# Antibody mutations at a helix-and-loop site on a phage tail protein

An arginine on a loop of the target, a phage tail protein from Roseivirga pacifica, meets a pair of aspartates in the starting antibody Fv. The site also includes a helical stretch with acidic and hydrophobic side chains. All structures and binding outcomes described here come from computation, not from measurement.

Target sequence: MEGTIGEMKVFAGSYAPKNWMICNGEYLKIEDNMALFSVIGTTYGGDGMRTFALPDMRGRTVIGAGRGPGLSDRKAGEKLGVESDWDNTGRAEAFNKEPIQVNVTTESNKMQPSLVANWIICVKGIYPVRDY

Starting Fv: VH: EVQLQESGPSLVKPSQTLSLTCSVTGDSITADSWSWIRKFPGNKLEYMGYISYKGETYYHPSLKSRISITRDTSKNQHYLQLSSVTTEDTATYYCANIVQGYWGEGTLVTVSA VL: DIVLTQSPATLSVTPGDSVSLSCRASQSVYKLLHWYQQKSHESPRLLIKYANMRHSGIPSRFSGSGSGTDFTLSINSVETEDFGMYFCQQLGTKPYTFGGGTKLEIK

Predicted complex (target, then binder):
């Protein structure tokens, strides 16, 4: 499967095709992966001297980097969100200023309905060139 | 701090074998690949070859018949051998880690009768 | 072998000037290009790696740009310690060849 180095996509197979790797946060040696390192650097981890990391997409979805109108500035490699949160699931009524609170802390799942597949990244292939 | 130091004879006669040692301190040579590079009179740099962290070698095609790069991991050293030298092999020889940007001080080797 | 052509061969400037040095490759080396400084009787010093990444400890007045075949090293406000030779090296295709150098000298 031919791709552009640094290209990420969803793949339904259980293992990455030749020249692709699962986005599992694995650390790679720079000297074995110089082309990929020149594209993604240490955006997702590593020391930048010997190693760098792949994105870790396990359990994660993607949002765009940058500042969208009326939105926070988001940097590439930033990890956000929580799988679950603790809330007080007693009564909370907009009109009732003092609901009877039993301080029951419950874990609630914050995930939307989702289907799990593998994210893969191209580690060998076409080098992304920039038009000037 | 990683340091590289070349050592060996500064004068070699034509047709002999040039032998140089690179001593590495501050890190293990099995963590990285290590290169040999030479600079001729007139400031021309030539990449000679490397030995990888796995012990695999690469040699410049023009030197392939006369170059050998080896290592001794217990001494944390790697070695250059260049056979059948001529006066055209007179140069300053460097060992280097080109990925991390470490270079030795260099050693001038003169090939002269 | 990939040939790296550096220009100009010599660049004479006054401290405080800003300069650009060119390195052109005979075929694409992507961004796999390093820039070095070498002063008389010293080892090469890595300045810029992978076309545009400043090496650790290198002053911010040094920057690199380019990809493919055309690369530029820029020095903003040259200082007296910056005079010397500058080389590019490609790591796109073995052997990892060097350019012929640019001499940066005081006017």
């Amino acid at each position: 499967m031919e791709g552009t180095i640094g290209e990420m996509k969803v793949f339904a197979g259980s293992y990455a095709p030749k020249n692709w790797m699962i986005c599992n946060g694995e650390y790679l040696k720079i000297e074995d992966n110089m082309a990929l390192f020149s594209v993604i650097g240490t955006t997702y981890g590593g020391d930048g001297m010997r190693t760098f990391a792949l994105p870790d997409m396990r359990g994660r979805t993607v949002i765009g980097a940058g500042r969208g109108p009326g939105l926070s500035d988001r940097k590439a490699g930033e990890k956000l969100g929580v799988e679950s949160d603790w809330d007080n699931t007693g009564r909370a009524e907009a009109f009732n200023k003092e609901p009877i609170q039993v301080n029951v802390t419950t874990e609630s799942n914050k995930m939307q309905p989702s289907l799990v597949a593998n994210w893969i990244i191209c580690v060998k292939g076409i080098y992304p060139v920039r038009d000037y | 701090e990683v340091q590289l130091q070349e050592s060996g004879p500064s004068l070699v006669k034509p047709s002999q074998t040039l032998s140089l040692t690179c001593s590495v301190t501050g890190d293990s040579i099995t963590a990285d690949s290590w290169s040999w590079i030479r600079k001729f009179p007139g400031n021309k740099l030539e990449y000679m070859g490397y030995i990888s962290y796995k012990g695999e070698t690469y040699y410049h095609p023009s030197l392939k018949s006369r170059i050998s790069i080896t290592r001794d991991t217990s001494k944390n050293q790697h070695y250059l051998q260049l056979s059948s030298v001529t006066t055209e092999d007179t140069a300053t020889y460097y060992c280097a880690n080109i990925v991390q940007g470490y270079w030795g001080e260099g050693t001038l080797v003169t090939v002269s009768a | 072998d990939i040939v790296l052509t550096q220009s100009p061969a010599t660049l004479s400037v006054t401290p405080g000037d800003s300069v650009s040095l060119s390195c052109r490759a005979s075929q694409s080396v992507y961004k796999l290009l390093h820039w070095y400084q070498q002063k008389s009787h010293e080892s090469p010093r890595l300045l810029i790696k992978y076309a545009n990444m400043r090496h650790s400890g290198i002053p911010s007045r040094f920057s690199g740009s380019g990809s493919g075949t055309d690369f530029t090293l820029s020095i903003n406000s040259v200082e007296t310690e910056d005079f010397g030779m500058y080389f590019c090296q490609q790591l796109g295709t073995k052997p990892y060849t060097f350019g012929g150098g640019t001499k940066l000298e005081i006017k």

Residues are numbered sequentially along each chain, not by an antibody convention. Antibody residues are labelled heavy or light. Each design is made from, and compared with, the working design, meaning the best one so far.

## 1. Heavy D32->K and light L32->V

Heavy D32 in CDR-H1 forms a salt bridge with target R50 and lies near the similarly charged target E31. Light L32 in CDR-L1 rests against target M34 and A35. With both mutated, the design ranks far worse and is dropped.

The antibody cannot be placed reliably, so its new contacts are unknown. Turning an attraction to target R50 into a repulsion is a plausible cause, though the shorter valine may contribute.

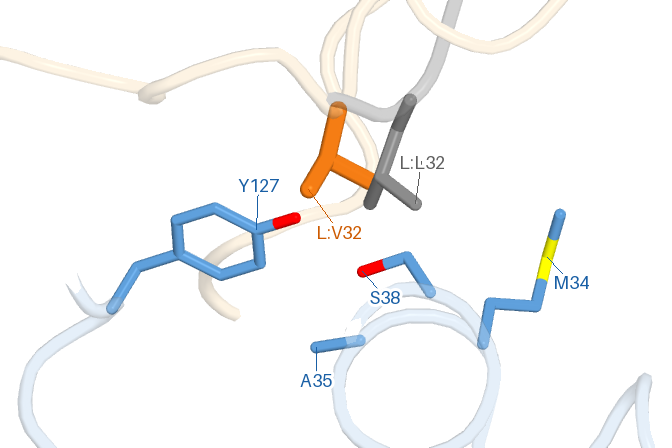
Light L32->V, with the old side chain gray, the new one orange, and target M34, A35, S38 and Y127 blue. In every panel, a dashed line is a polar contact in that particular model; only those that persist from model to model count as bonds in the text.

## 2. Heavy Q100->L

Heavy Q100 in CDR-H3 lies against target M49. The modelled interface improves with leucine, and this becomes the working design.

Heavy L100 still touches target M49 and also reaches target R50. A nonpolar side chain probably suits the methionine and the aliphatic stem of the arginine better than an amide does.

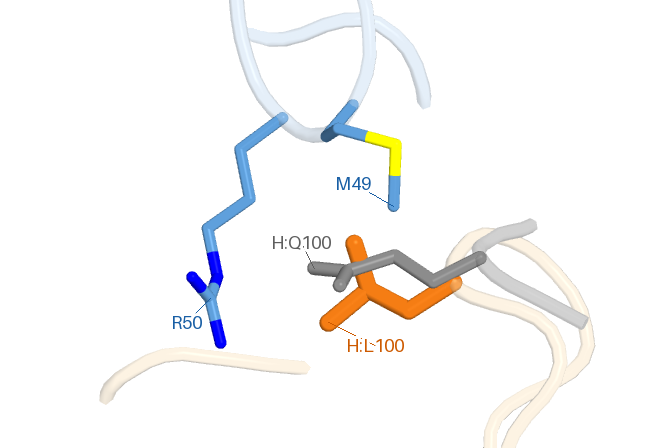
Heavy Q100->L beside target M49 and R50.

## 3. Heavy Y53->F

Heavy Y53 in CDR-H2 contacts target K29, E31 and D32, and hydrogen bonds to the last of these. Without its hydroxyl, the antibody is predicted to bind much more weakly, so tyrosine stays.

Phenylalanine preserves the packing but cannot make the hydrogen bond, which suggests that the hydroxyl matters on this charged patch. The bond from light K49 to the backbone of target G48 also disappears and may add to the cost.

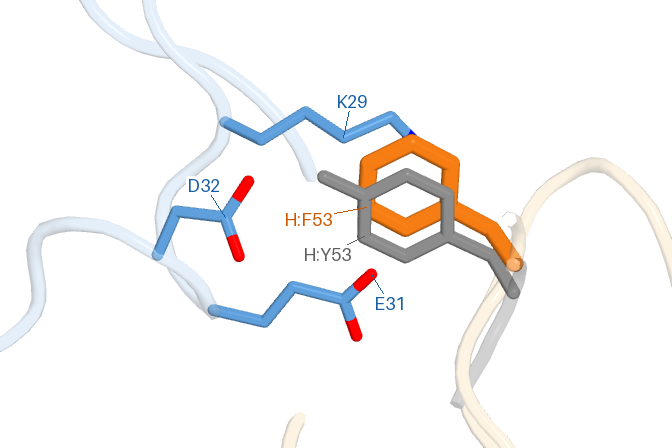
Heavy Y53->F with target K29, E31 and D32.

## 4. Light Y96->M

Light Y96 in CDR-L3 only grazes target M34. Replacing it with methionine is predicted to be harmful, and the mutation is not kept.

The methionine makes no lasting contact with the target, and light K31 now sits near another positive residue, target R130. The ring may help position the light-chain loops, but its slight direct contact does not explain the loss.

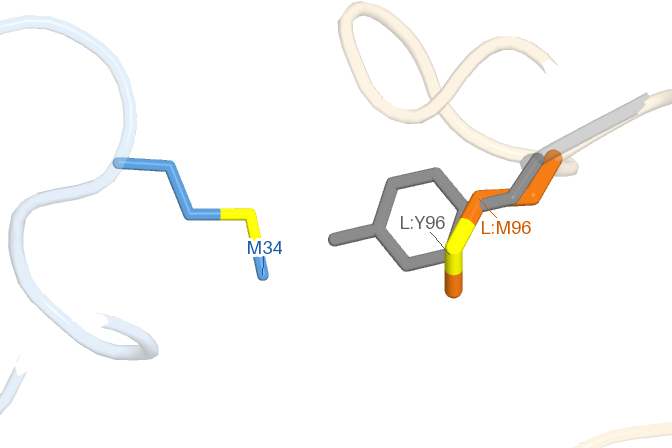
Light Y96->M near target M34.

## 5. Light K49->R

Light K49, a framework residue, hydrogen bonds to the backbone of target G48. The arginine version ranks better and takes over as the working design.

Light R49 bonds to the same backbone, so the contacts offer no clear explanation. Its longer reach and flat guanidinium group may give a better geometry against this loop.

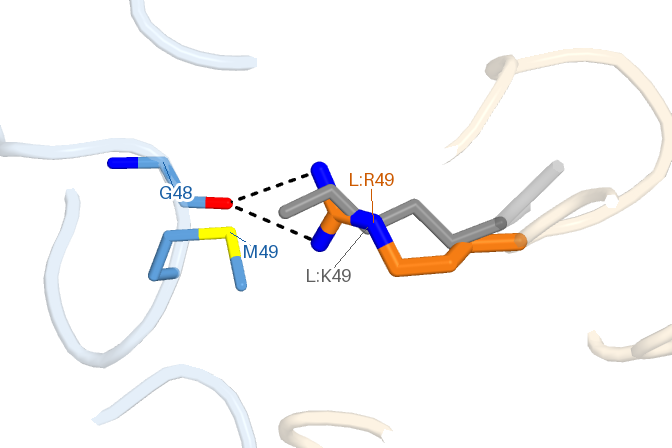
Light K49->R with target G48 and M49.

## 6. Heavy A31->Y

Heavy A31 in CDR-H1 uses its backbone to hydrogen bond to target K29. Tyrosine is predicted to be harmless but brings no gain, leaving the working design unchanged.

The backbone bond persists and the ring finds no steady contact of its own. The position appears to have room for a large side chain, although size alone earns nothing.

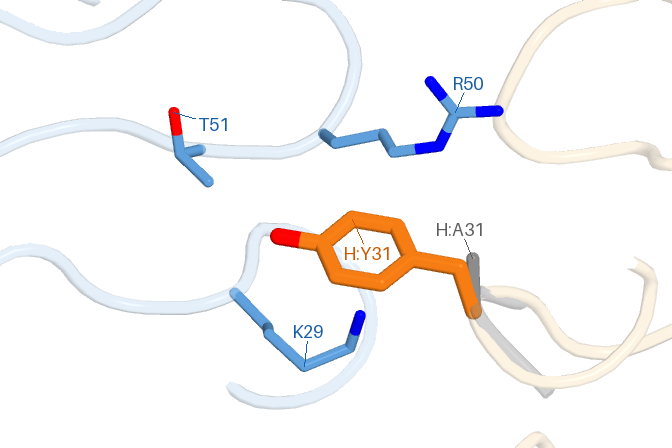
Heavy A31->Y among target K29, R50 and T51.

## 7. Heavy S33->K

Heavy S33 in CDR-H1 hydrogen bonds to target E31. With lysine here, the modelled interface deteriorates, and serine is retained.

Heavy K33 lies against target E31 and bonds to it through the backbone, but forms no salt bridge. The short hydroxyl probably fits at a distance where lysine is too long to use its charge.

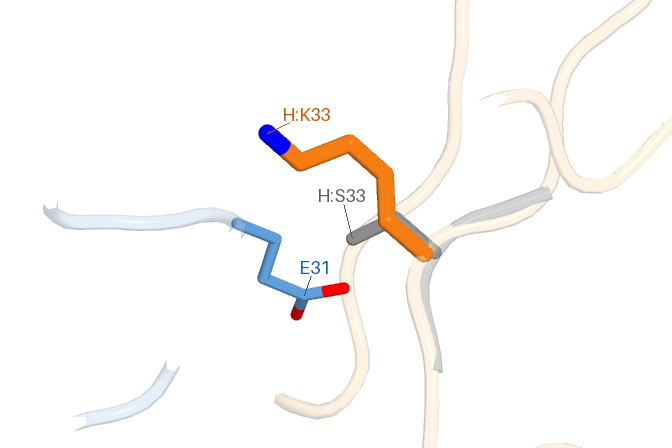
Heavy S33->K next to target E31.

## 8. Heavy A31->L and heavy W34->Q

Both positions belong to CDR-H1. Heavy A31 makes its backbone bond to target K29, while heavy W34 has no regular contact with the target. The double mutant is predicted to bind more tightly, and both mutations are carried forward.

Heavy L31 keeps the backbone bond and adds packing against target R50, whereas heavy Q34 stays out of contact. Leucine's packing is the visible explanation, but an indirect effect of replacing the tryptophan cannot be separated from it.

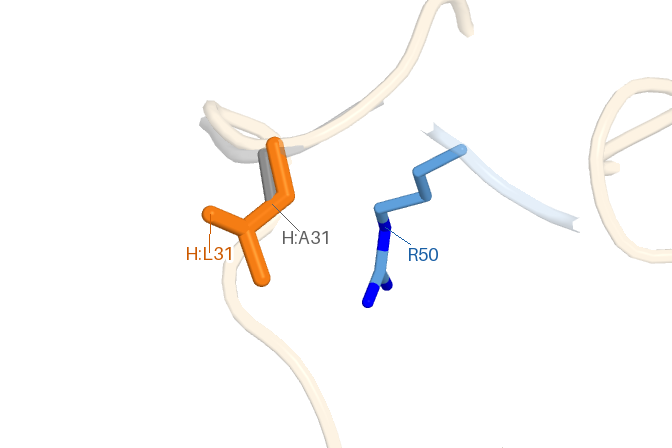
Heavy A31->L beside target R50.

## 9. Light L32->I and light Y50->Q

Light L32 touches target M34 and A35, and light Y50 in CDR-L2 covers target I30, M34 and F37. Mutated together, they give a design that ranks worse and is set aside.

Isoleucine keeps leucine's partners. Glutamine touches target F37 and S38 but gives up target I30 and M34. Losing an aromatic ring over this hydrophobic patch is the likelier cause, although neither mutation is tested alone.

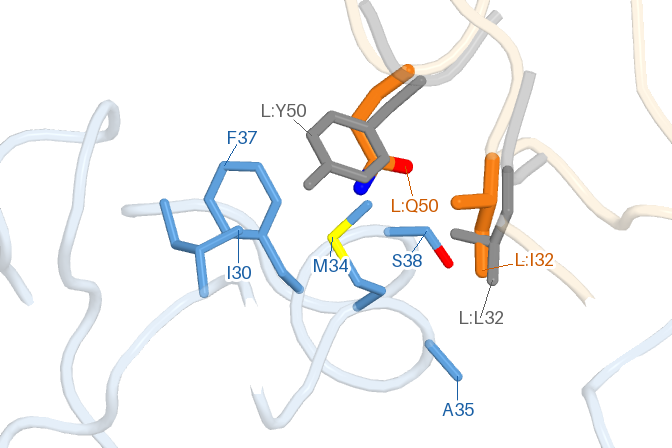
Light Y50->Q and light L32->I with target I30, M34, A35, F37 and S38.

## 10. Heavy D27->R and heavy L31->G

Heavy D27 in CDR-H1 forms a salt bridge with target R50. Heavy L31 leans on that same arginine and bonds through its backbone to target K29. The modelled interface deteriorates sharply, and neither mutation is kept.

Heavy R27 puts a positive charge beside target R50. Heavy G31 makes backbone bonds to target K29 and R50 but lacks leucine's packing. Although heavy V99 gains contact with target R50, heavy S33 loses its backbone bond to target E31, light L32 loses target A35, and light Y50 loses target M34. Charge repulsion and a more flexible loop may together shift the whole Fv.

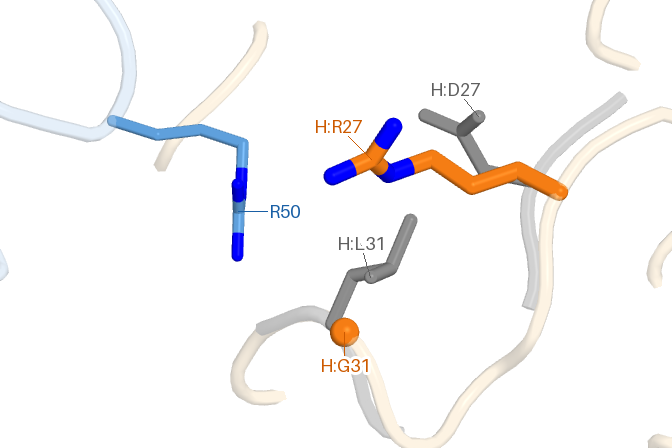
Heavy L31->G and heavy D27->R around target R50.

## 11. Heavy D32->I

Heavy D32 packs against target R50 and pairs with its charge, while sitting close to the acidic target E31. The isoleucine variant is predicted to bind more weakly, so aspartate remains.

Heavy I32 makes only glancing contact with target R50, and heavy L31 also loses its packing there. The salt bridge seems to be worth more than relief from the nearby like charge.

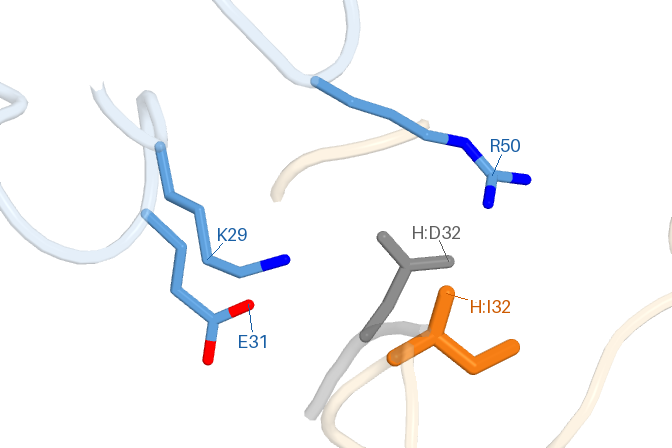
Heavy D32->I with target K29, E31 and R50.

## 12. Light Y30->N

Light Y30 in CDR-L1 rests on target Y127. The design with asparagine ranks about the same, and the working design keeps tyrosine.

Light N30 still touches target Y127, suggesting that this contact does not need an aromatic partner.

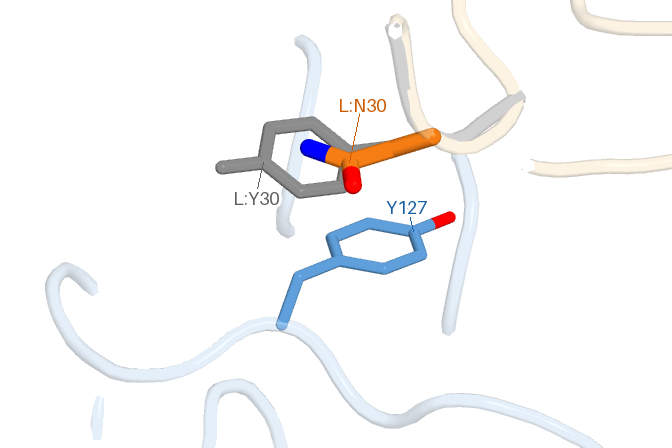
Light Y30->N beside target Y127.

## 13. Light Y30->S

The same light Y30, lying against target Y127, now becomes the smaller serine. Predicted binding is essentially unchanged, and the mutation is not adopted.

Serine also maintains the contact, and light Y50 gains one with target S38. Together with the asparagine result, this points to a tolerant position.

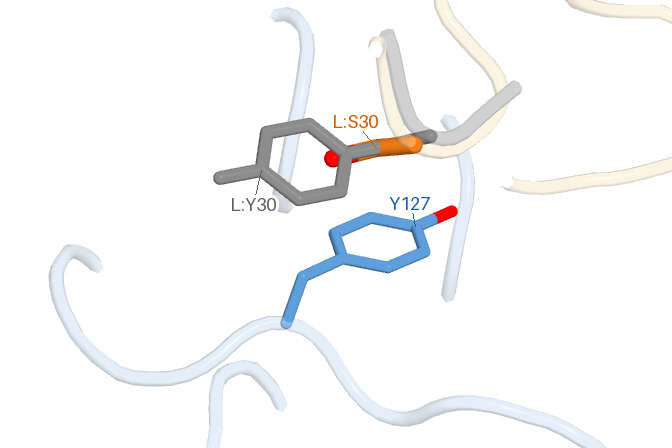
Light Y30->S beside target Y127.

## 14. Light Y30->L and light Y50->K

Light Y30 contacts target Y127, while light Y50 spans target I30, M34 and F37. This pair of mutations is predicted to be very harmful, and the working design stands.

No dependable binding arrangement emerges, so there are no new contacts to interpret. Because light position 30 tolerates other substitutions, suspicion falls on the charged lysine facing a hydrophobic patch. That agrees with design 9, although neither design isolates light position 50.

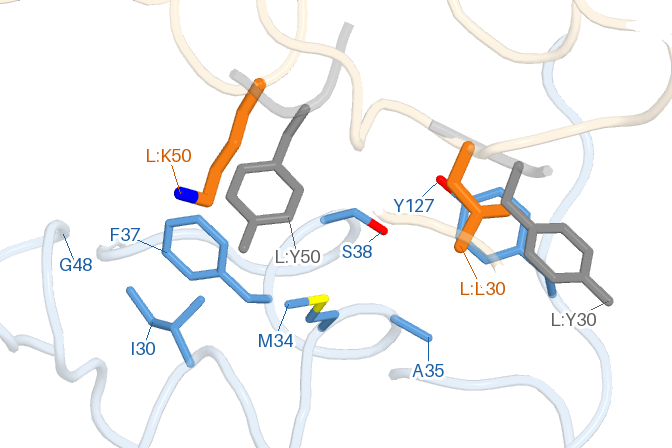
Light Y50->K and light Y30->L with target I30, M34, A35, F37, S38, G48 and Y127.

## The resulting Fv

Design 8 is the best overall and ranks far better than the start, with a confidently predicted interface. It carries heavy A31->L, heavy W34->Q, heavy Q100->L and light K49->R.

Final Fv: VH: EVQLQESGPSLVKPSQTLSLTCSVTGDSITLDSQSWIRKFPGNKLEYMGYISYKGETYYHPSLKSRISITRDTSKNQHYLQLSSVTTEDTATYYCANIVLGYWGEGTLVTVSA VL: DIVLTQSPATLSVTPGDSVSLSCRASQSVYKLLHWYQQKSHESPRLLIRYANMRHSGIPSRFSGSGSGTDFTLSINSVETEDFGMYFCQQLGTKPYTFGGGTKLEIK

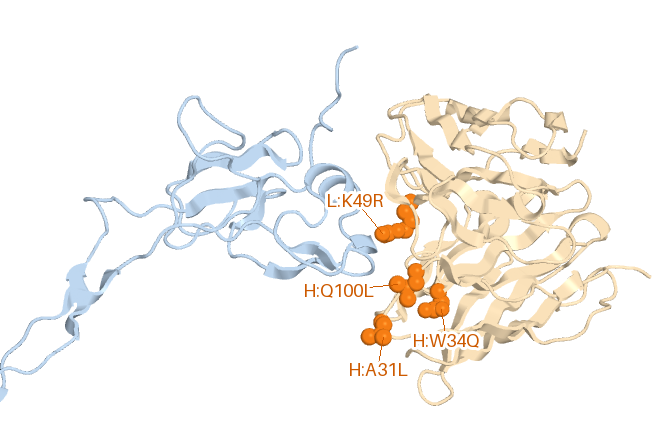
The whole final complex, with the target pale blue, the antibody pale orange, and side chains that differ from the start as orange spheres.

## What this target wants from a binder

Around target R50, the predictions favor acidic residues at heavy 27 and 32, with leucines at heavy 31 and 100 supplying nonpolar packing. The evidence for heavy L31 comes paired with heavy Q34. On the same target loop, arginine is preferred to lysine at light 49 for meeting the backbone of target G48. In the final model, light R49, light H55 and heavy L100 all touch target M49.

At target E31 and D32, the predictions favor hydroxyl groups: a small serine at heavy 33 and a tyrosine at heavy 53. The hydrophobic patch of target I30, M34, A35 and F37 appears best served by aromatic light Y50, flanked by nonpolar light L32, M53 and L91. Light Y96 is worth keeping despite its marginal contact, while light 30 accepts small polar residues.

The predictions argue against positive charge at heavy 27 or 32 and against glutamine or lysine at light 50, though these lessons come from paired mutations. Single mutations warn against giving up the salt bridge of heavy D32, putting lysine at heavy 33, or removing the hydroxyl of heavy Y53.